Changing a minibinder against a Chloroflexota nucleotidyltransferase domain protein

A methionine juts from a helix at the heart of this site, with acidic side chains close by. The target is a polymerase beta nucleotidyltransferase domain-containing protein from Chloroflexota, and the binder is a 76-residue minibinder. Every structure and outcome here is a computed prediction, with no assay behind it.

Target sequence: MRRMLDRDRLRSQLSASLAAREEVDFAYLFGSFVDGDAYNDVDIGVYLRPPLPYEEVFEYEMALSTRLTLDLHMAVDAHVLNDAPMGFQQSALRGEPLLVRDEEQLTDFIEYVGYETMQFAHHAETYLQEVLG

Starting binder: SLEELRDALKEIAKDADDEDEMIEKLIKFMRKVMKKIIEEAKKNDDDGGGPDEAIFDKLRPIKKVFLDNLAEVLDD

The predicted pose of the binder on its target:
């Protein structure tokens, strides 16, 4: 009961904090927090506009993670999605949205991750070989 | 190294009088730690393959341990 109320409060605090950051186009809450396990930490994914050079991504993640951890008194692990490994991007998108400024941008990103790199392209190739053969 | 990290976090939280100063010092400290890890990863990657998933996978646990310890210090 207390953990369910903490989740809603935490979600609202995260959304408000991220909305104050103009560079964050959309953000997702994922990982053990979303899976319903007992949690002492939170994973979030953020998509940045404009994107950062990869050399600057780790520093940005650390700065944001540290700021949110201090603000919420709970470990918040922020991940930049722009250049993250594709499987990690998919894991984040299975979570819950925290902030969406541009729904078309988010939709484009979901379609890119969902179609190009995972199961559909592989299954479509196998299916075509069986049907056309 | 974990004990040193926790001691530094405790020192920074004790020293800082406002959040902006605390965040600035924490970022500087972690930049040093992360820079070392990235430099060692680059030494082993002398090929032009660029940054890869292995580097990100190594950095995530260290970030998580740091953030967990930070949250614990703030609770106290």
């Amino acid at each position: 009961m207390r953990r369910m109320l903490d989740r809603d409060r935490l979600r609202s605090q995260l959304s408000a904090s991220l909305a104050a950051r103009e560079e964050v186009d959309f953000a997702y809450l994922f990982g053990s927090f979303v899976d319903g396990d007992a949690y002492n930490d939170v994973d979030i994914g953020v998509y940045l506009r404009p994107p950062l050079p990869y050399e600057e991504v780790f520093e940005y993640e650390m700065a944001l993670s540290t700021r949110l951890t201090l603000d919420l008194h709970m470990a918040v692990d922020a991940h930049v999605l722009n250049d993250a490994p594709m499987g990690f991007q998919q894991s984040a998108l299975r979570g819950e949205p925290l902030l969406v400024r541009d729904e078309e941008q988010l939709t484009d990103f979901i379609e890119y991750v969902g179609y190009e790199t995972m199961q559909f392209a592989h299954h479509a190739e196998t299916y075509l070989q069986e049907v056309l053969g | 190294s974990l004990e040193e990290l926790r001691d530094a976090l405790k020192e920074i939280a004790k020293d800082a009088d406002d959040e902006d100063e605390m965040i600035e010092k924490l970022i500087k400290f972690m930049r040093k730690v992360m820079k070392k890890i990235i430099e060692e990863a680059k030494k082993n990657d002398d090929d032009g393959g660029g940054p890869d998933e292995a580097i990100f996978d190594k950095l995530r646990p260290i970030k998580k341990v740091f953030l967990d310890n930070l949250a614990e210090v703030l609770d106290d």

The methionine, target M62, meets the binder's second and third helices. Each mutant changes the running best, initially the starting binder, and is compared with it.

Q: What does D15E+R31V+K63M do?

A: It is expected to hurt. Binder R31 in helix 2 forms a salt bridge with target E59, and binder K63 in helix 3 pairs with target E61 and D77, while binder D15 has no steady contact. The mutant cannot be placed reliably, but losing positive charges opposite acids is a plausible cause.

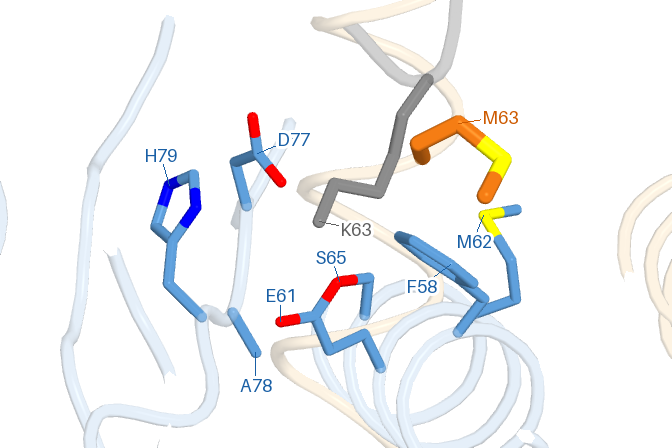
K63M laid onto the earlier pose near target E61, M62 and D77, with the old side chain gray, the new one orange and target residues blue. These views use one predicted model apiece and draw its polar contacts as dashes; the text counts only contacts that most of the models share.

Q: How does M30F+L74G fare?

A: This mutant is expected to be a weaker binder. Binder M30 rests against target M62, and binder L74 against target L70 and H73. The new pose is uncertain. A rigid ring may fit poorly, or glycine may cost packing and loosen the end of helix 3.

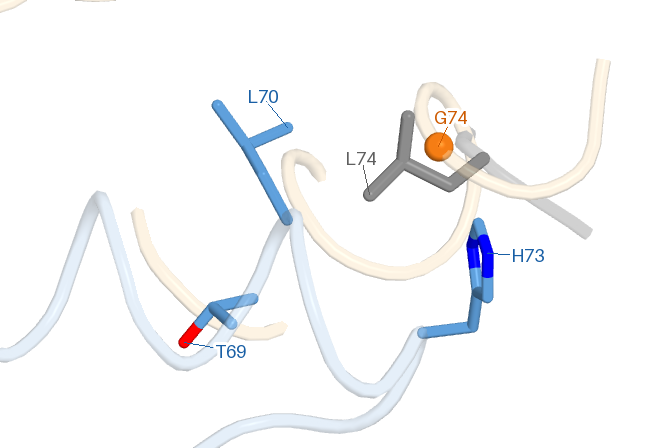
L74G beside target T69, L70 and H73.

Q: What about R31V+A41V?

A: Little difference is expected. Binder V31 still touches target E59 without the salt bridge, and binder position 41 stays out of contact. That bridge seems dispensable in this setting.

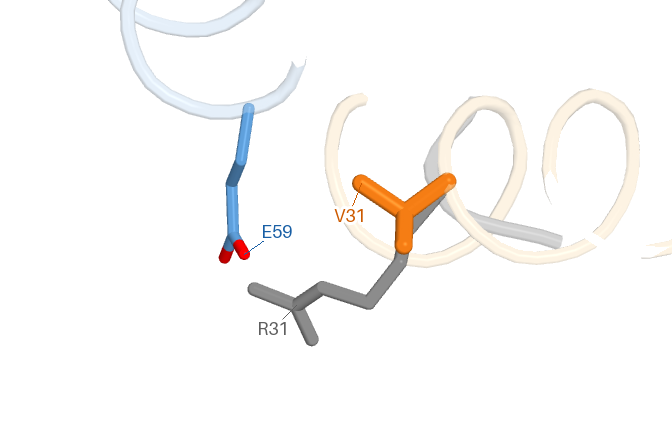
R31V beside target E59.

Q: What follows from R60F+D68L?

A: Predicted binding stays about level. In helix 3, binder F60 keeps the contact with target F88 and adds H79. Binder L68 lies against target N40 and D41, removing an acid from beside an acid. Elsewhere binder K64 gains a bridge to target D77 and binder M34 leaves target M62, so gains and losses may cancel.

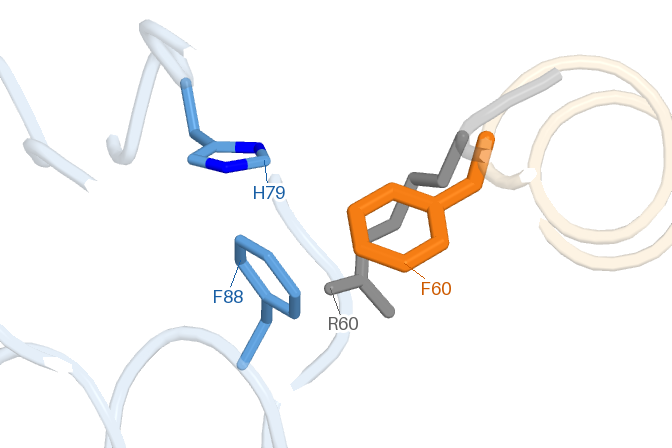
R60F with target H79 and F88.

Q: Does E19D+E53D alter the prediction?

A: It is expected neither to help nor to hurt. Both acids get shorter: binder D19 now grazes target L70, while binder D53 gives up the contact with target P85, which appears to matter little.

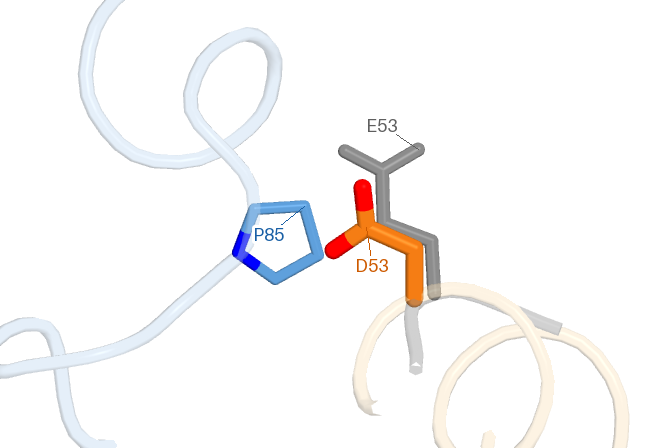
E53D near target P85.

Q: How does R31K+L67E+A71G compare?

A: A weaker binder is expected, with no dependable pose. Binder L67 lies against target S65 and D77, so glutamate there could be repelled. Glycine removes the methyl that binder A71 sets against target M74 and A75, while binder K31 keeps its positive charge. The effects cannot be separated.

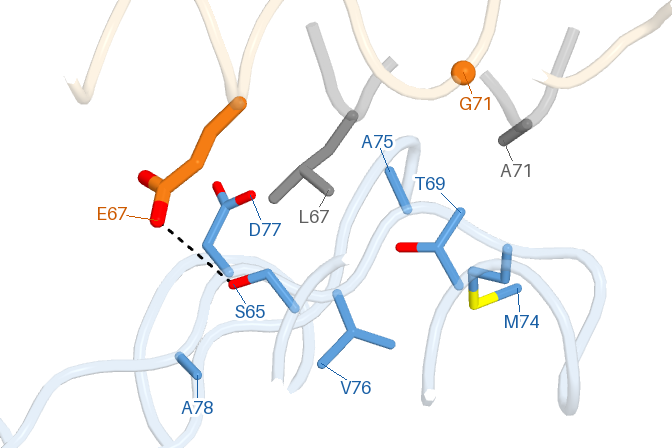
L67E+A71G among target S65, M74, A75 and D77.

Q: What does L59H do?

A: No real change is expected. Binder L59 in helix 3 sits against target F58, which the more polar histidine only brushes. Binder F56 also leaves that ring and binder M34 leaves target M62, suggesting some tolerance for looser packing.

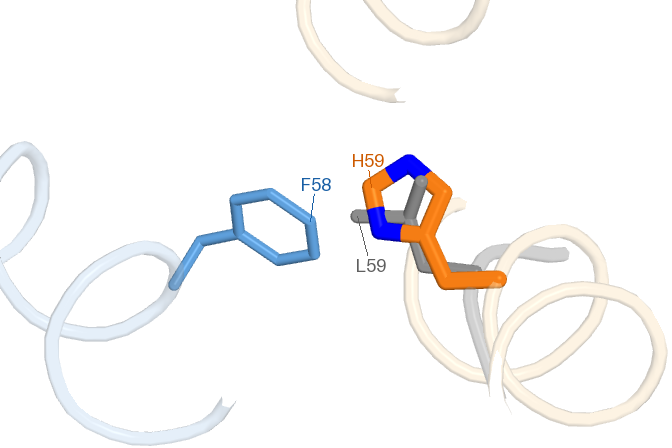
L59H beside target F58.

Q: What about R60I+K63D+L67V?

A: These changes are expected to hurt badly. Aspartate replaces the lysine that bridges target E61 and D77 and hydrogen bonds to the backbone of target A78, making repulsion a reasonable guess. However, the other changes alter residues touching target F88, S65 and D77, and the mutant has no trustworthy pose.

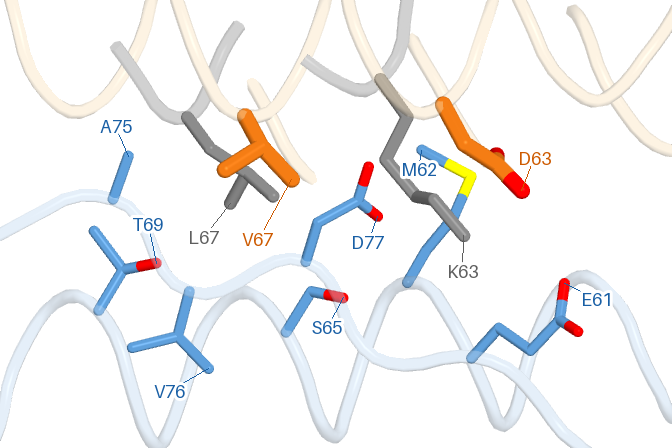
K63D+L67V near target E61, M62, S65 and D77.

Q: How does E53D+F66Y fare?

A: It is expected to be a much stronger binder, and becomes the running best. Binder Y66 in helix 3 keeps a ring against target M62 and adds a hydrogen bond to target T66, while binder D53 only skims target P85. The new bond is a plausible explanation, since E53D appeared in a neutral mutant, though F66Y is not tested alone.

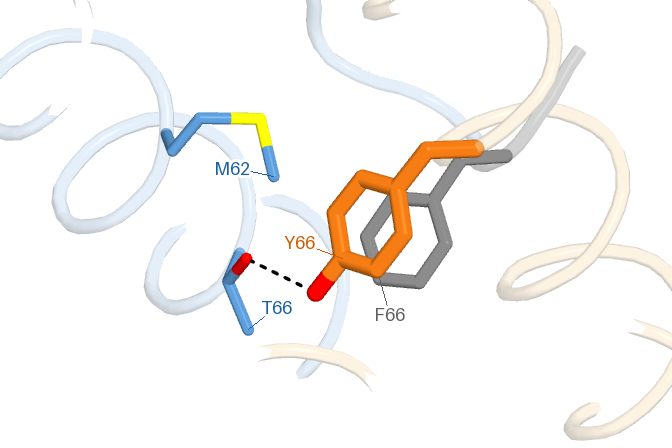
F66Y with target M62 and T66.

Q: What follows from I23H?

A: This change is expected to hurt. Binder I23 in helix 2 touches target L70, and histidine reaches target T66 and R67 too. Binder K63 gains target F58, while binder M34 loses target M62. These contacts do not clearly explain the decline.

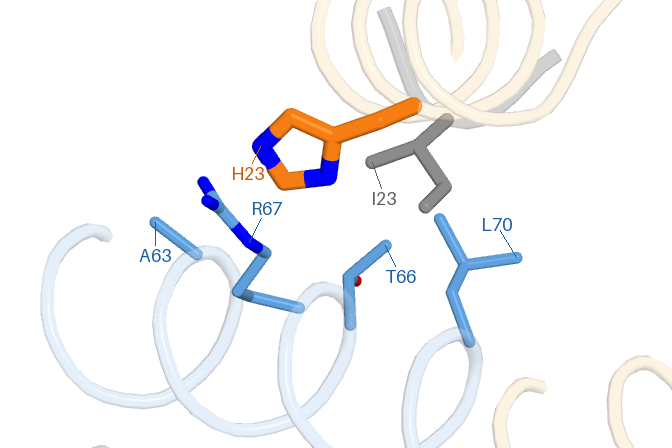
I23H near target T66, R67 and L70, with the old binder laid onto the new pose.

Q: And I27V?

A: Expected binding is much the same. Binder I27 in helix 2 grazes target T66, whereas the smaller valine settles against target M62 and A63. Nearby contacts rearrange, including a new bridge from binder D20 to target R67, without net benefit.

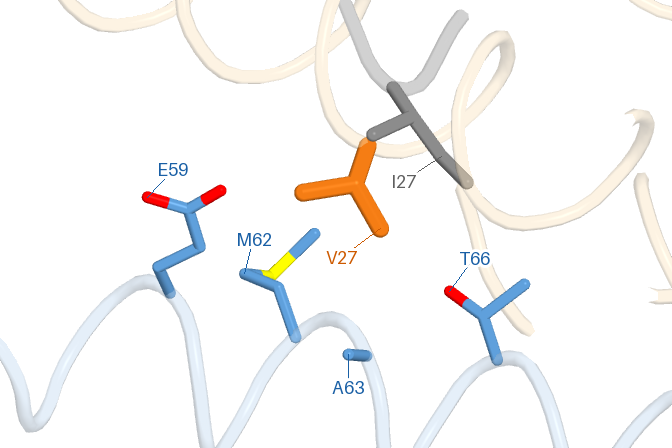
I27V among target M62, A63 and T66.

Q: What does I38M+L67F+L70K do?

A: The mutant is expected to be a far weaker binder. Binder M38 newly reaches target Y54 and E55, and binder F67 adds target H79. Binder position 70, formerly against target T66 and T69, now bridges to target D77 and bonds to the backbone of V76. But the pose shifts, and packing on target E59, M62 and F88 suffers. The new contacts may come at the cost of overall fit.

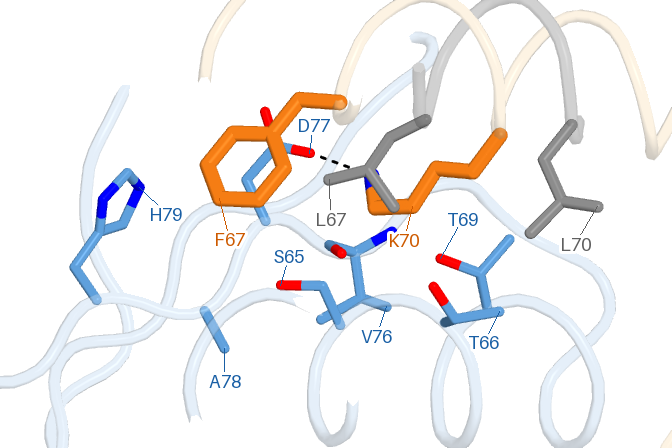
L67F+L70K among target S65, T69, V76, D77 and H79.

Q: How does I23H+K35A+D75N compare?

A: Together these are expected to help, and all three join the running best. Binder H23 again widens its packing beyond target L70, now also hydrogen bonding to the backbone of target A63. Binder N75 bonds to the backbone of target H73, which aspartate only brushed, and binder position 35 makes no steady contact. Since I23H alone is unfavorable, the gain seems to need one or both companions.

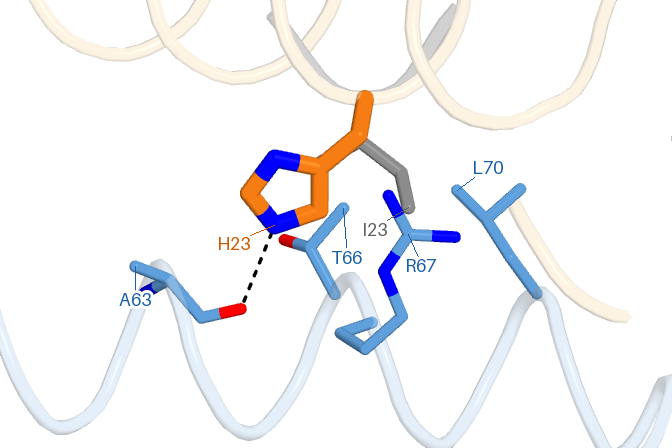
I23H near target A63, T66, R67 and L70, with the old binder laid onto the new pose.

Q: What about L59V+A71Q?

A: The pair is expected to hurt. Binder V59 still meets target F58, and binder Q71 stays against target M74 and A75, adding a bond to the latter's backbone. Glutamine may be too large here, or valine may suit helix 3 less well than leucine.

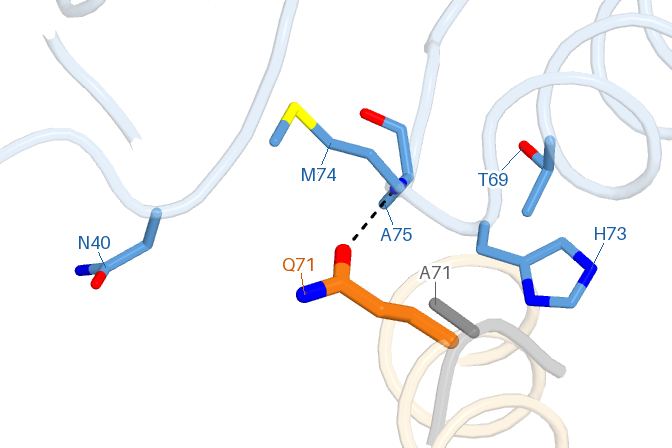
A71Q beside target M74 and A75.

Q: What follows from L26G?

A: A much weaker binder is expected. Binder L26 in helix 2 covers target T66 and L70, and glycine reaches neither. Binder D20 and M22 lose their contacts too, despite some new packing from helix 3. Lost nonpolar bulk and a floppier helix probably both contribute.

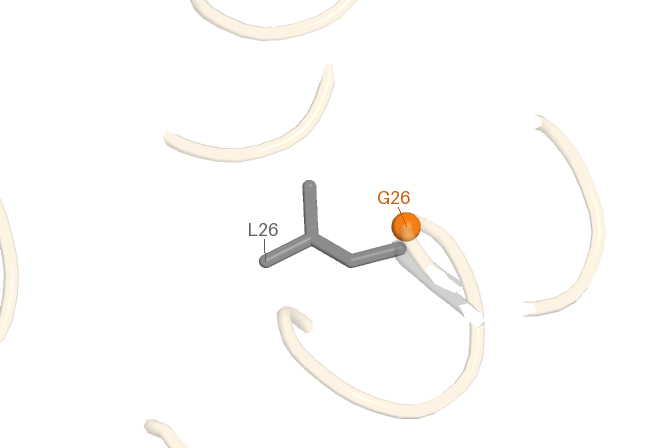
L26G, with the old binder laid onto the new pose and no target residue close enough to draw.

Q: How does L2A fare?

A: It is expected to help, and is carried forward in the running best. Binder position 2 in helix 1 has no steady target contact before or after, so the contacts offer no explanation.

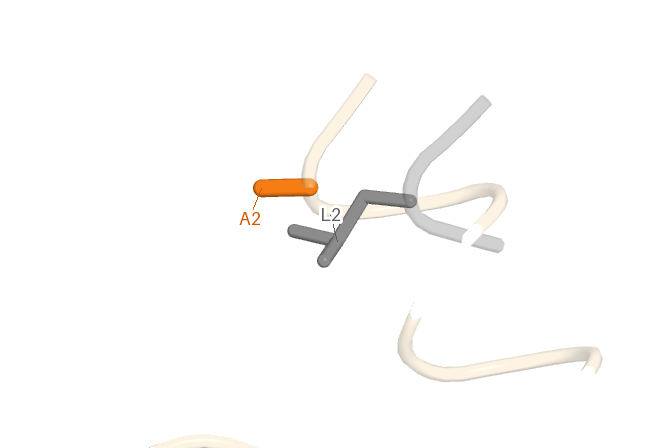
L2A, with no target residue close enough to draw.

Q: Does I27V+A54I+L74I alter the prediction?

A: This mutant is expected to bind about equally well. Binder V27 keeps target A63 but loses M62 and T66, and binder position 54 stays out of contact. Binder I74 meets target T69, L70 and H73 just as leucine does, consistent with their similar size and chemistry.

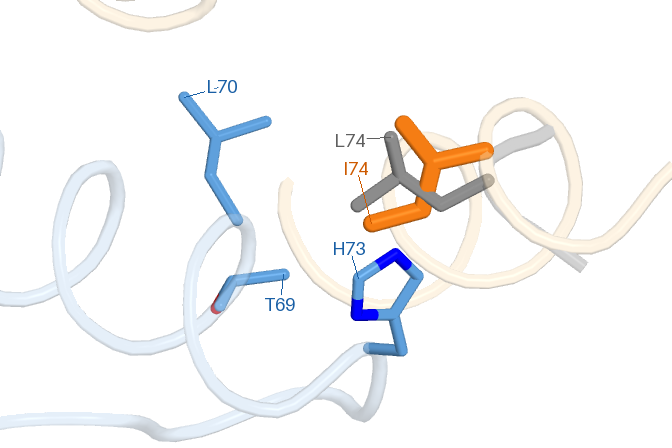
L74I with target T69, L70 and H73.

Q: What does R31V+N69S do?

A: It is expected to hurt. Binder V31 trades the salt bridge with target E59 for simple packing, and binder position 69 has no steady contact either way. Because R31V+A41V was neutral, the cost may come from N69S, or the bridge may matter more in this background.

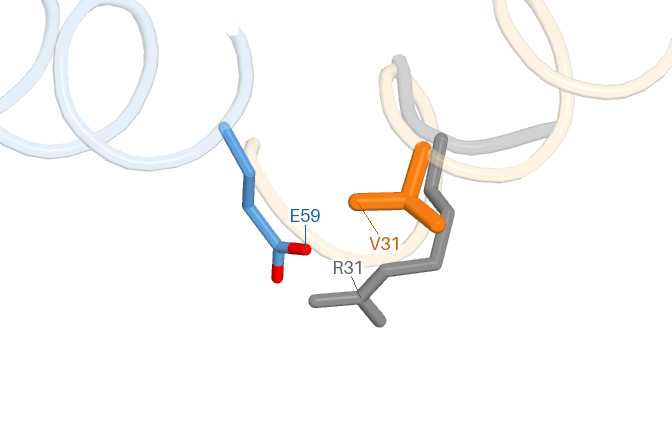
R31V next to target E59.

Q: And A71V?

A: This is expected to be a weaker binder. Like alanine, binder V71 touches target M74 and A75, so no lost partner explains it. Together with the glutamine mutant, it suggests that this spot has little room for a larger side chain.

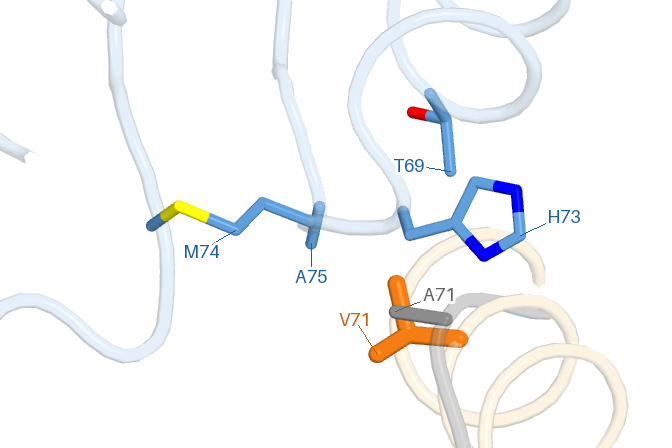
A71V near target T69, H73, M74 and A75.

The best design overall carries L2A+I23H+K35A+E53D+F66Y+D75N. It has a confidently modelled interface and is expected to be a far stronger binder than the start.

Final binder: SAEELRDALKEIAKDADDEDEMHEKLIKFMRKVMAKIIEEAKKNDDDGGGPDDAIFDKLRPIKKVYLDNLAEVLND

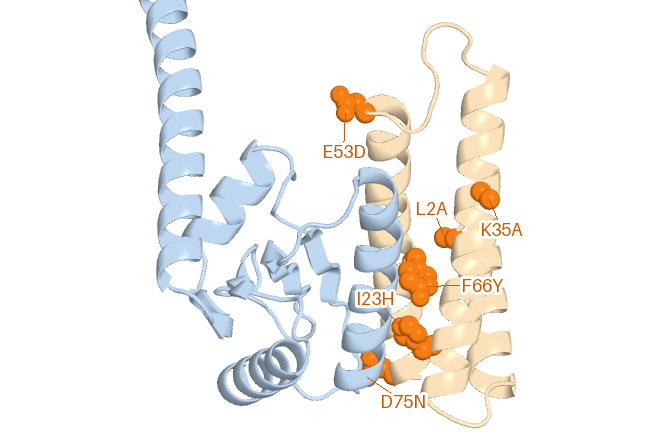
The final complex, with the target pale blue, the binder pale orange and side chains that differ from the start as orange spheres.

The predictions favor a binder that covers the target helix from M62 to L70 with mostly nonpolar side chains, including binder L26, I27 and M30. The evidence is clearest for bulk at binder position 26. Tyrosine suits binder position 66, where it both packs against target M62 and bonds to target T66. Further along helix 3, the favored binder residues are leucines at 67 and 70, a small alanine at 71, and leucine or isoleucine at 74. Binder H23 and N75 bond to the target backbone, but are supported only as a set with A35, while binder A2 is favored for reasons the interface does not reveal.

The predictions also favor positive charge opposite the target's acids, chiefly binder K63 at target E61 and D77 and less consistently binder R31 at target E59, although both lessons come from combined changes. Binder positions 27, 59 and 60 tolerate some variation. The predictions argue against acids at binder positions 63 and 67, glycine at helical packing positions, larger residues at 71, and added contacts that shift the whole binder.